Q: What surface of the target does the binder cover?

A: A mostly helical face of an HTH luxR-type domain-containing protein from Gordonibacter, where hydrophobic side chains lie among charged ones. All structures here are computed rather than measured, as is every verdict on whether a mutation helps, hurts or preserves binding.

Q: Here is the target: MSSKPSGEPKRADTPWRRTCRGIAELYKLSPRETEIFFLIAKGRNAEYVQQKLVISMHTAKTHIANIYHKLGVHSSQEMLSLIEMFREEDIKSQKQD

And the starting nanobody: DVQLQESGGGSVQAGGSLTLSCTASGLDVRRYIMGWYRQAPGKERELIATILTRGSINYKDSVQGRFIITRDNTGDNTKSTVTLQMNRLKPEDTAVYYCNTRLFGGGEETWGQGTRVTVSS

Co-folded model of the target and the binder:
């Protein structure tokens, strides 16, 4: 359970984070891949991922490559473009009366 | 309850074409996205094509340019039919294909029963 809107959560997901969660679910990222995906979607690099998650640089880069493969993207710019496409769809759905 | 009915599938020779169809009902189809996943023997299920509520489409690289997803909603928004036209099929496209519908970011999803596609050389 990645979202807890009931039970008085401290903070609701931002539109960006909600979009990233939807992508992780749609593309079936593993729990570890999802955690890393949230970091790189904010612009964090492999070094940050290594330090934050206490893993090797090789392991961090391998996870990032696997995320790219599952998403069908080949660069951080393509990944960000994919996220933006989904975000625009999500925002438009939220604006319906 | 959301219900999915899949059709199509079967066996073809490499280079051939097949069309898969999936009808979703029992939901407000304007809020649910549709997609096709596939699972080859010994591999994980993978998303190969998705079409969003406003028509944006994404394909996995391995099917880009060969597969075409389209979506048609009924006027009362109670049914959505998604079609996957698969062209220039290769033996590596052999898999069970699953229709999926989900509320994006909401955790809810429904799977079809799966449709076998076999491509022989």
């Amino acid at each position: 359970m990645s979202s807890k809107p009931s039970g008085e959560p401290k903070r609701a997901d931002t539109p960006w984070r909600r979009t990233c969660r939807g992508i992780a679910e749609l593309y079936k990222l593993s729990p570890r891949e999802t955690e890393i995906f949230f970091l790189i979607a904010k612009g964090r690099n492999a070094e940050y991922v290594q330090q934050k998650l206490v893993i090797s640089m090789h392991t961090a880069k391998t996870h990032i490559a696997n995320i790219y493969h599952k998403l069908g993207v080949h660069s951080s710019q393509e990944m960000l473009s994919l996220i933006e496409m989904f975000r625009e769809e999500d925002i438009k759905s939220q604006k319906q009366d | 309850d959301v219900q999915l009915q899949e059709s199509g599938g079967g066996s073809v020779q490499a280079g051939g074409s097949l069309t898969l169809s999936c009808t979703a009902s029992g939901l407000d189809v304007r809020r649910y996205i549709m997609g096709w996943y596939r699972q080859a023997p010994g591999k994980e299920r993978e998303l190969i094509a998705t079409i969003l509520t406003r028509g944006s489409i994404n394909y996995k690289d391995s099917v880009q340019g060969r597969f075409i997803i389209t979506r048609d909603n009924t006027g009362d928004n109670t049914k959505s039919t998604v079609t996957l036209q698969m062209n220039r099929l290769k033996p590596e496209d052999t898999a069970v294909y699953y229709c999926n519908t989900r509320l994006f970011g909401g955790g809810e999803e429904t799977w079809g029963q799966g449709t076998r596609v076999t491509v022989s050389s």

Numbering is sequential along each chain, not by an antibody scheme. Mutations are always in the binder, and each candidate is compared with the parent, the best design so far.

Binder F104, in CDR3, rests on target T19, G22, I23 and F86, while G105 grazes G22 and E25. Say we engineer in F104L/G105I. Gain, loss, or no real change in binding?

A: A predicted loss, with no reliable pose. Leucine may fill the ring's place poorly, or isoleucine may crowd the loop; the two effects can't be separated.

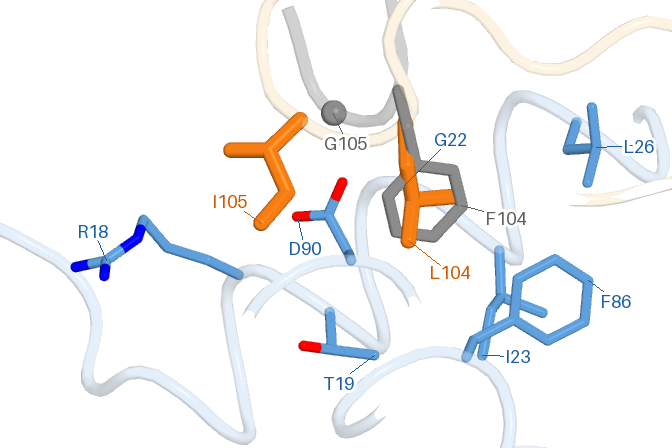
F104L/G105I near target G22, I23 and F86, with old side chains gray, new ones orange and target residues blue. Dashes in these pictures mark polar contacts in a single prediction; the text counts only contacts that most of the models share.

Q: Would G105Y alone, at that light contact with target G22 and E25, make the binder better?

A: Probably not; it looks unchanged. The tyrosine lies against target R18, and framework E44 gains a salt bridge to target K70. There seems to be room for a ring but no reward, so the parent stays.

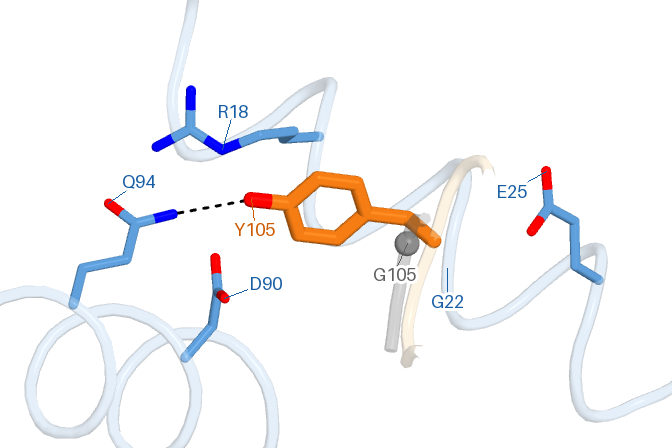
G105Y with target R18, G22 and E25.

Q: CDR3's G107 just brushes target E25. Rate F104Y/G107N, which also alters the ring on target I23 and F86, as positive, negative, or null for affinity.

A: Strongly negative, most likely, and no dependable pose emerges. Burying a hydroxyl among hydrophobic groups could be costly, though losing glycine's flexibility could matter too.

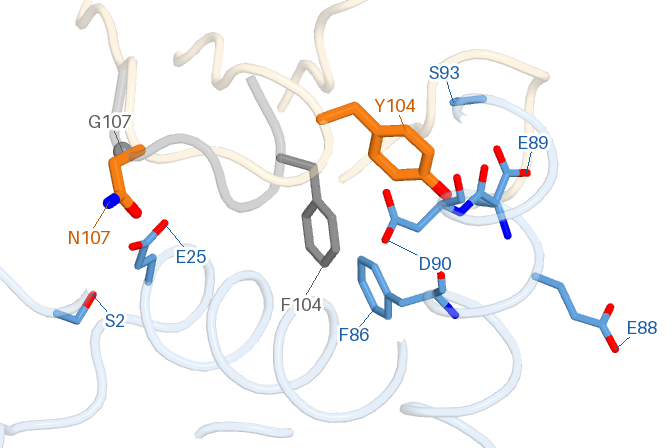
F104Y/G107N laid onto the parent's pose, near target E25, F86 and D90.

Q: R31, in CDR1, has no steady target contact, and G107 has only that brush with E25. Would R31N/G107A lose grip?

A: Yes, its predicted grip loosens. N31 grazes target S93 and Q96, A107 makes no lasting contact, and binder I33 comes off target L26. That lost packing may contribute, but neither mutation clearly accounts for it.

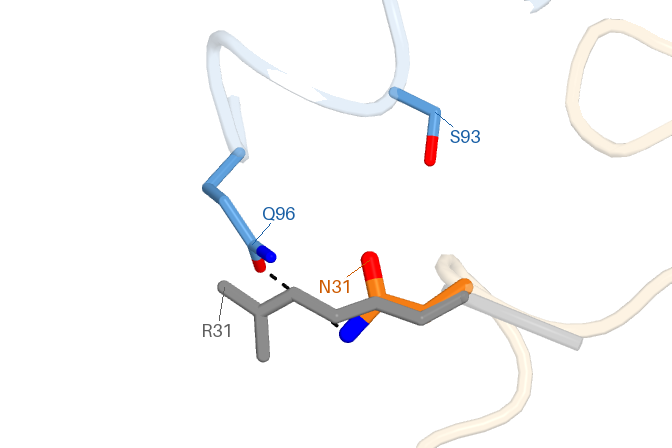
R31N with target S93 and Q96.

Q: I need a binder at least as good as the parent. CDR2's R54 lies against target E89 and K92, its backbone hydrogen-bonded to E89. Does R54S clear that bar?

A: Yes, it is predicted to surpass it and becomes the parent. Serine only skims those residues, but binder K60 gains a hydrogen bond to target H69, and F104 now also reaches E89. Removing a long, positive side chain beside target K92 may let the binder settle closer.

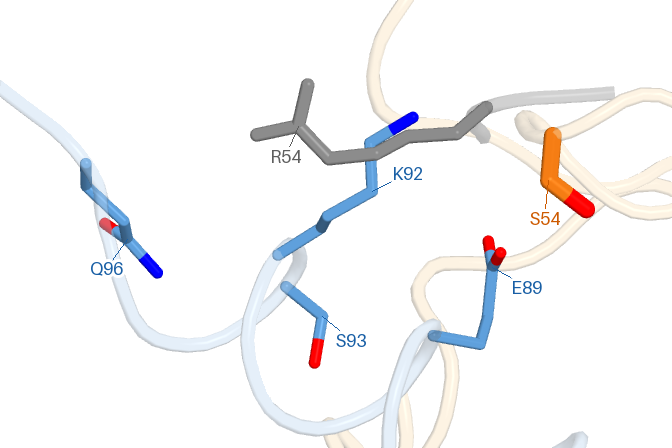
R54S with target E89 and K92.

Q: CDR2's L52 sits on target M85, F86 and E89, and S54 skims E89 and K92. With L52Y/S54K, gain, loss, or no real change?

A: A large predicted loss, without a credible pose. Tyrosine may be too bulky for that site, and lysine restores a long positive side chain near target K92. Either could be responsible.

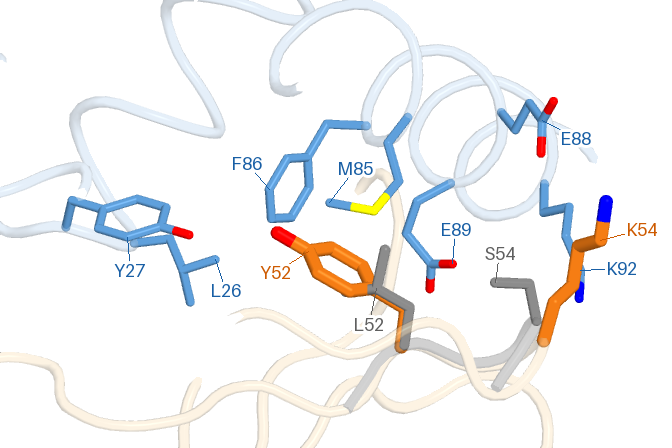
L52Y/S54K laid onto the parent's pose, near target M85, F86, E89 and K92.

Q: F104 now covers target T19, G22, I23, F86, E89 and D90, with a backbone hydrogen bond to S93. Would F104N make the binder better?

A: Probably not; it looks far worse. Asparagine hydrogen-bonds to target S93 and the E89 backbone, and binder S54 adds bonds to E89. But the ring's packing disappears, as do binder I33's contact with E89 and S56's with M85. This single mutation suggests that polar bonds can't replace the ring's broad hydrophobic fit.

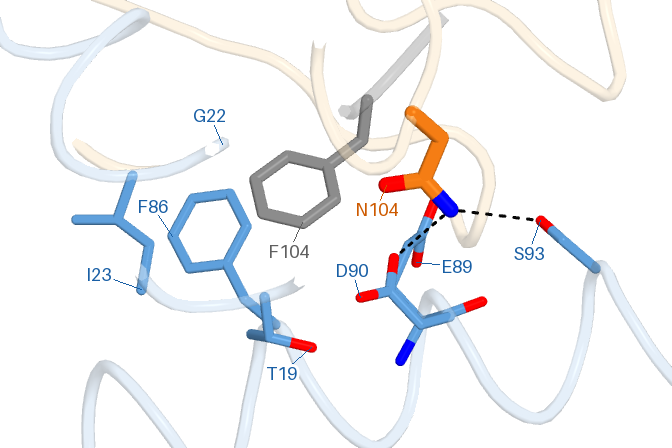
F104N with target T19, G22, I23, F86, E89 and S93.

Q: CDR2's S56 leans on target M85. Is S56A positive, negative, or null for affinity?

A: Null, most likely. Alanine keeps that contact, so the hydroxyl appears dispensable. The parent keeps serine.

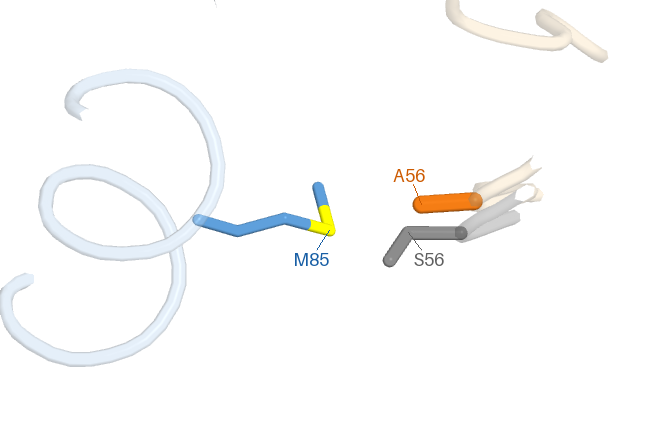
S56A with target M85.

Q: CDR3's R102 sits near a like charge, target K28, and F104 spans the patch around I23 and F86. Would R102N/F104M lose grip?

A: Yes, the predicted grip loosens greatly, and the pose is uncertain. Any relief of charge repulsion is evidently not enough. Flexible methionine may be a poor substitute for a flat ring, though N102 could share the blame.

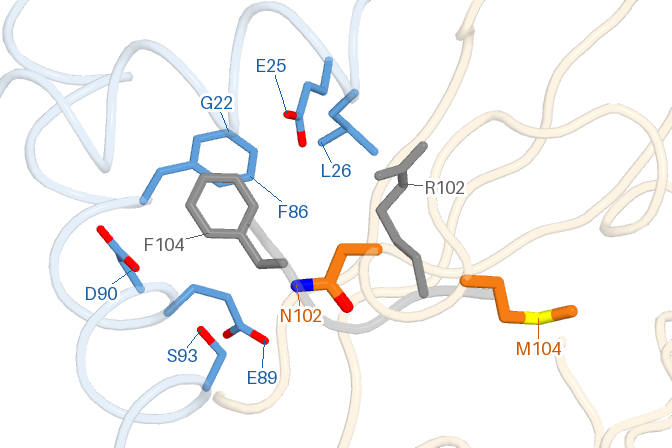
R102N/F104M laid onto the parent's pose, near target E25, L26 and F86.

Q: CDR1's R30 has no stable contact, and CDR2's N58 lightly touches target Y27, L82 and M85. Does R30D/N58P at least match the parent?

A: It is predicted to surpass it, and both mutations carry forward. D30 still has no steady partner, while P58 nestles against target M85 and F86. Proline's nonpolar ring plausibly suits them and may stiffen the loop, but the charge reversal at 30 could also help.

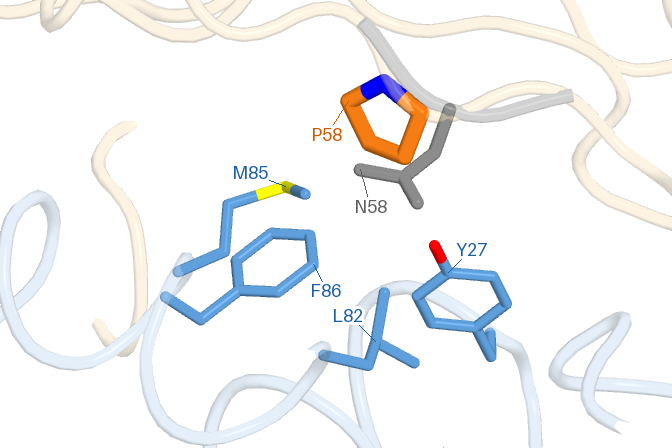
N58P with target Y27, L82, M85 and F86.

Q: L52 rests on target M85, F86 and E89. Its neighbour T53 packs against and hydrogen-bonds to E89, with backbone bonds to E89 and K92. Gain, loss, or no real change for L52M/T53I?

A: A predicted loss. M52 misses target M85, and I53 hardly reaches E89. Binder S54 gains a bond to E89, but I33 and F104 leave that residue, and P58 leaves F86. Losing threonine's hydroxyl is a plausible cause, though methionine may also disturb the fit.

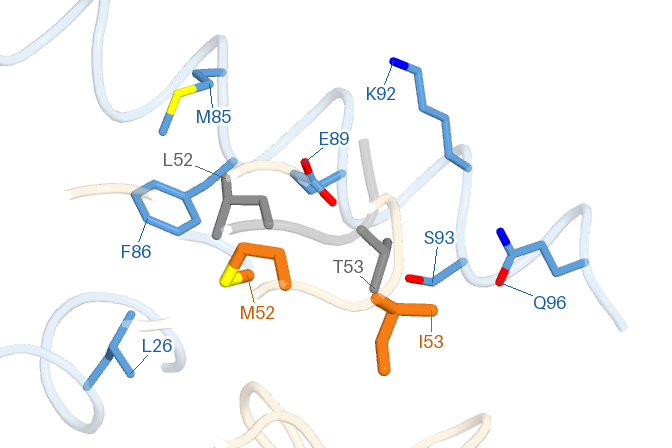
L52M/T53I with target M85, F86, E89 and K92.

Q: D30 has no steady partner, and G107 brushes target E25. Would D30S/G107S improve the binder?

A: Probably not; it looks unchanged, so the parent stays. S30 grazes target Q96, S107 holds no contact, and binder R31 gains a hydrogen bond to Q96. Both positions seem peripheral enough to accept serine.

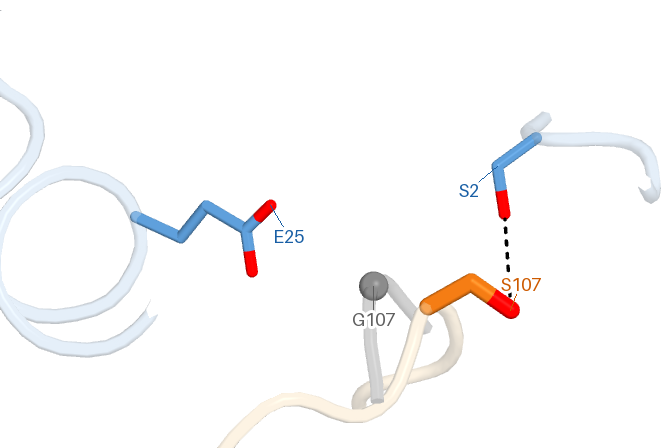
G107S with target S2 and E25.

Q: R31 now lies near a like charge, target K95, while F104 still covers I23, F86 and their neighbours. How does R31H/F104L rate for affinity?

A: Strongly negative, most likely, with no trustworthy pose. Leucine again accompanies a loss, consistent with a need for phenylalanine's shape, but histidine's part is unresolved.

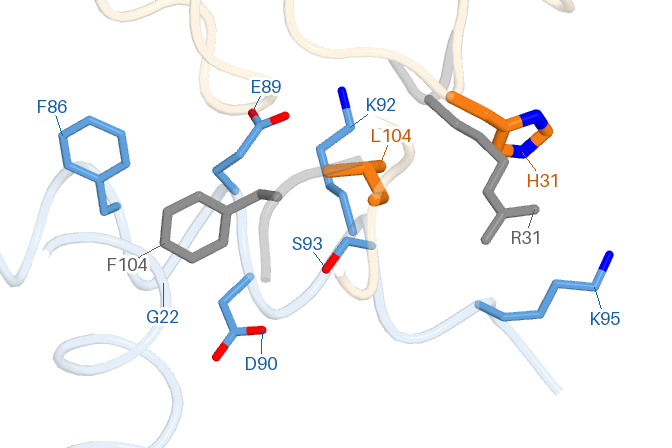
R31H/F104L laid onto the parent's pose, near target F86, E89 and K95.

Q: S56 still leans on target M85. Would S56A lose grip in this parent, which carries P58?

A: No, its predicted grip stays the same. Alanine again rests on M85, suggesting that the nearby proline creates no need for the hydroxyl. The parent is unchanged.

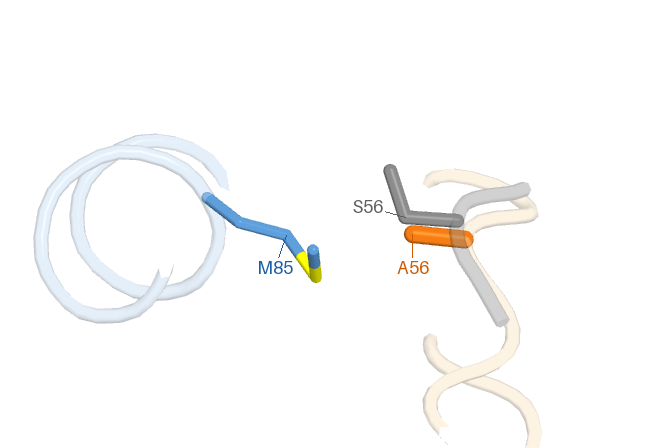
S56A beside target M85.

Q: R31 is near target K95. R102 forms a salt bridge with target E25 but also sits near K28. Is R31N/R102F at least as good as the parent?

A: No, it is predicted to fall far short, and no convincing pose forms. Two positive charges and a salt bridge go at once, so contacts can't show which mutation is at fault.

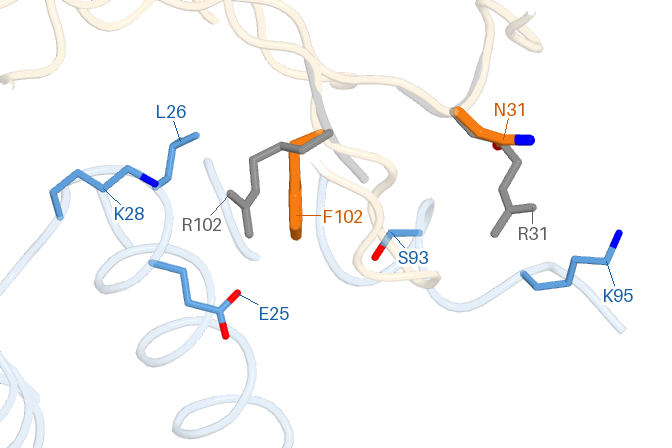
R31N/R102F laid onto the parent's pose, near target E25, L26, K28 and K95.

Q: CDR1's I33 packs against target L26 and E89, and G105 grazes G22 and E25. Gain, loss, or no real change with I33S/G105H?

A: A large predicted loss. H105 meets target R18 and D90, hydrogen-bonding to the latter, but S33 loses L26 and scarcely touches E89. Despite some new contacts nearby, binder L52, T53 and F104 lose packing on M85, E89 and T19, respectively. Since 105 tolerated tyrosine earlier, I33S is the likelier cause, though it isn't isolated.

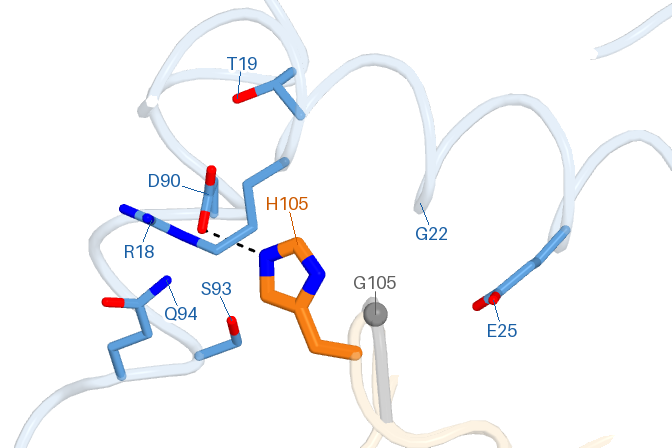
G105H with target R18, G22, E25 and D90.

Q: S56 leans on target M85, and R102 pairs with target E25 beside K28. Would S56G/R102F make the binder better?

A: Probably, yes, and it becomes the parent. G56 only skims M85, while F102 lies on E25 and L26. Binder D30 gains backbone hydrogen bonds to target K92 and Q96, and T53 packs against K92. Covering L26 and removing repulsion from K28 may outweigh the lost salt bridge, although glycine could contribute. Phenylalanine is evidently acceptable here, which casts suspicion on R31N in the earlier pairing.

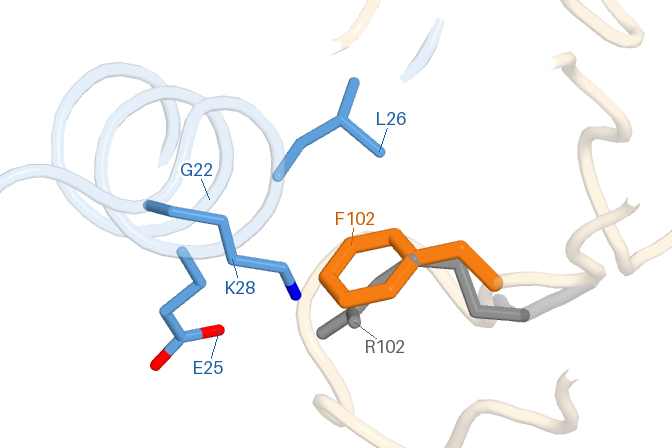
R102F with target G22, E25, L26 and K28.

Q: Which design is best overall?

A: That one, carrying R30D/R54S/S56G/N58P/R102F. It is predicted to bind far better than the start, with a confidently modelled interface.

Its sequence: DVQLQESGGGSVQAGGSLTLSCTASGLDVDRYIMGWYRQAPGKERELIATILTSGGIPYKDSVQGRFIITRDNTGDNTKSTVTLQMNRLKPEDTAVYYCNTFLFGGGEETWGQGTRVTVSS

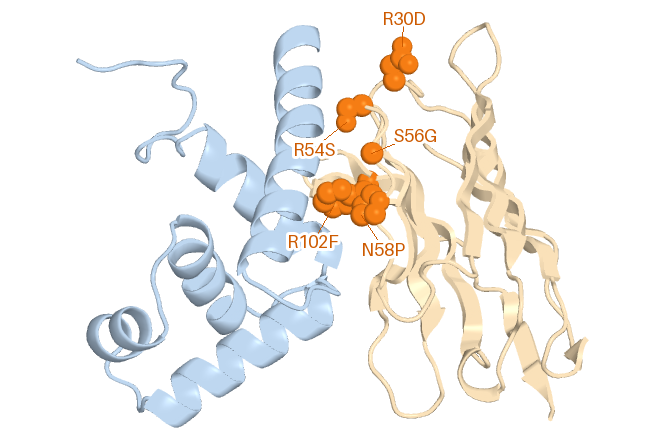
The final complex, with the target pale blue, the binder pale orange and side chains that differ from the start as orange spheres.

Q: What does this target want from a binder?

A: The predictions favor hydrophobic cover at the centre. Keep phenylalanine at binder 104, over target T19, G22, I23 and F86. Every candidate replacing it fares worse, though only asparagine is tested alone. Target L26 is covered by binder I33, L47 and F102, and target M85 and F86 by L52 and P58.

Around that core, they favor small polar side chains at binder 53 and 54, hydrogen-bonding to target E89. The rim has salt bridges from binder R31, E44 and E109 to target D97, K70 and K28, respectively, while framework Y37, K60 and D61 add hydrogen bonds, though these contacts are not tested individually. Small residues suffice at binder 56, and 30, 105 and 107 show some tolerance.

They argue against a long positive side chain at 54 and against trading core packing for polar contacts. Replacing R31, I33, L52 or T53 also looks risky, although that evidence comes only from paired mutations.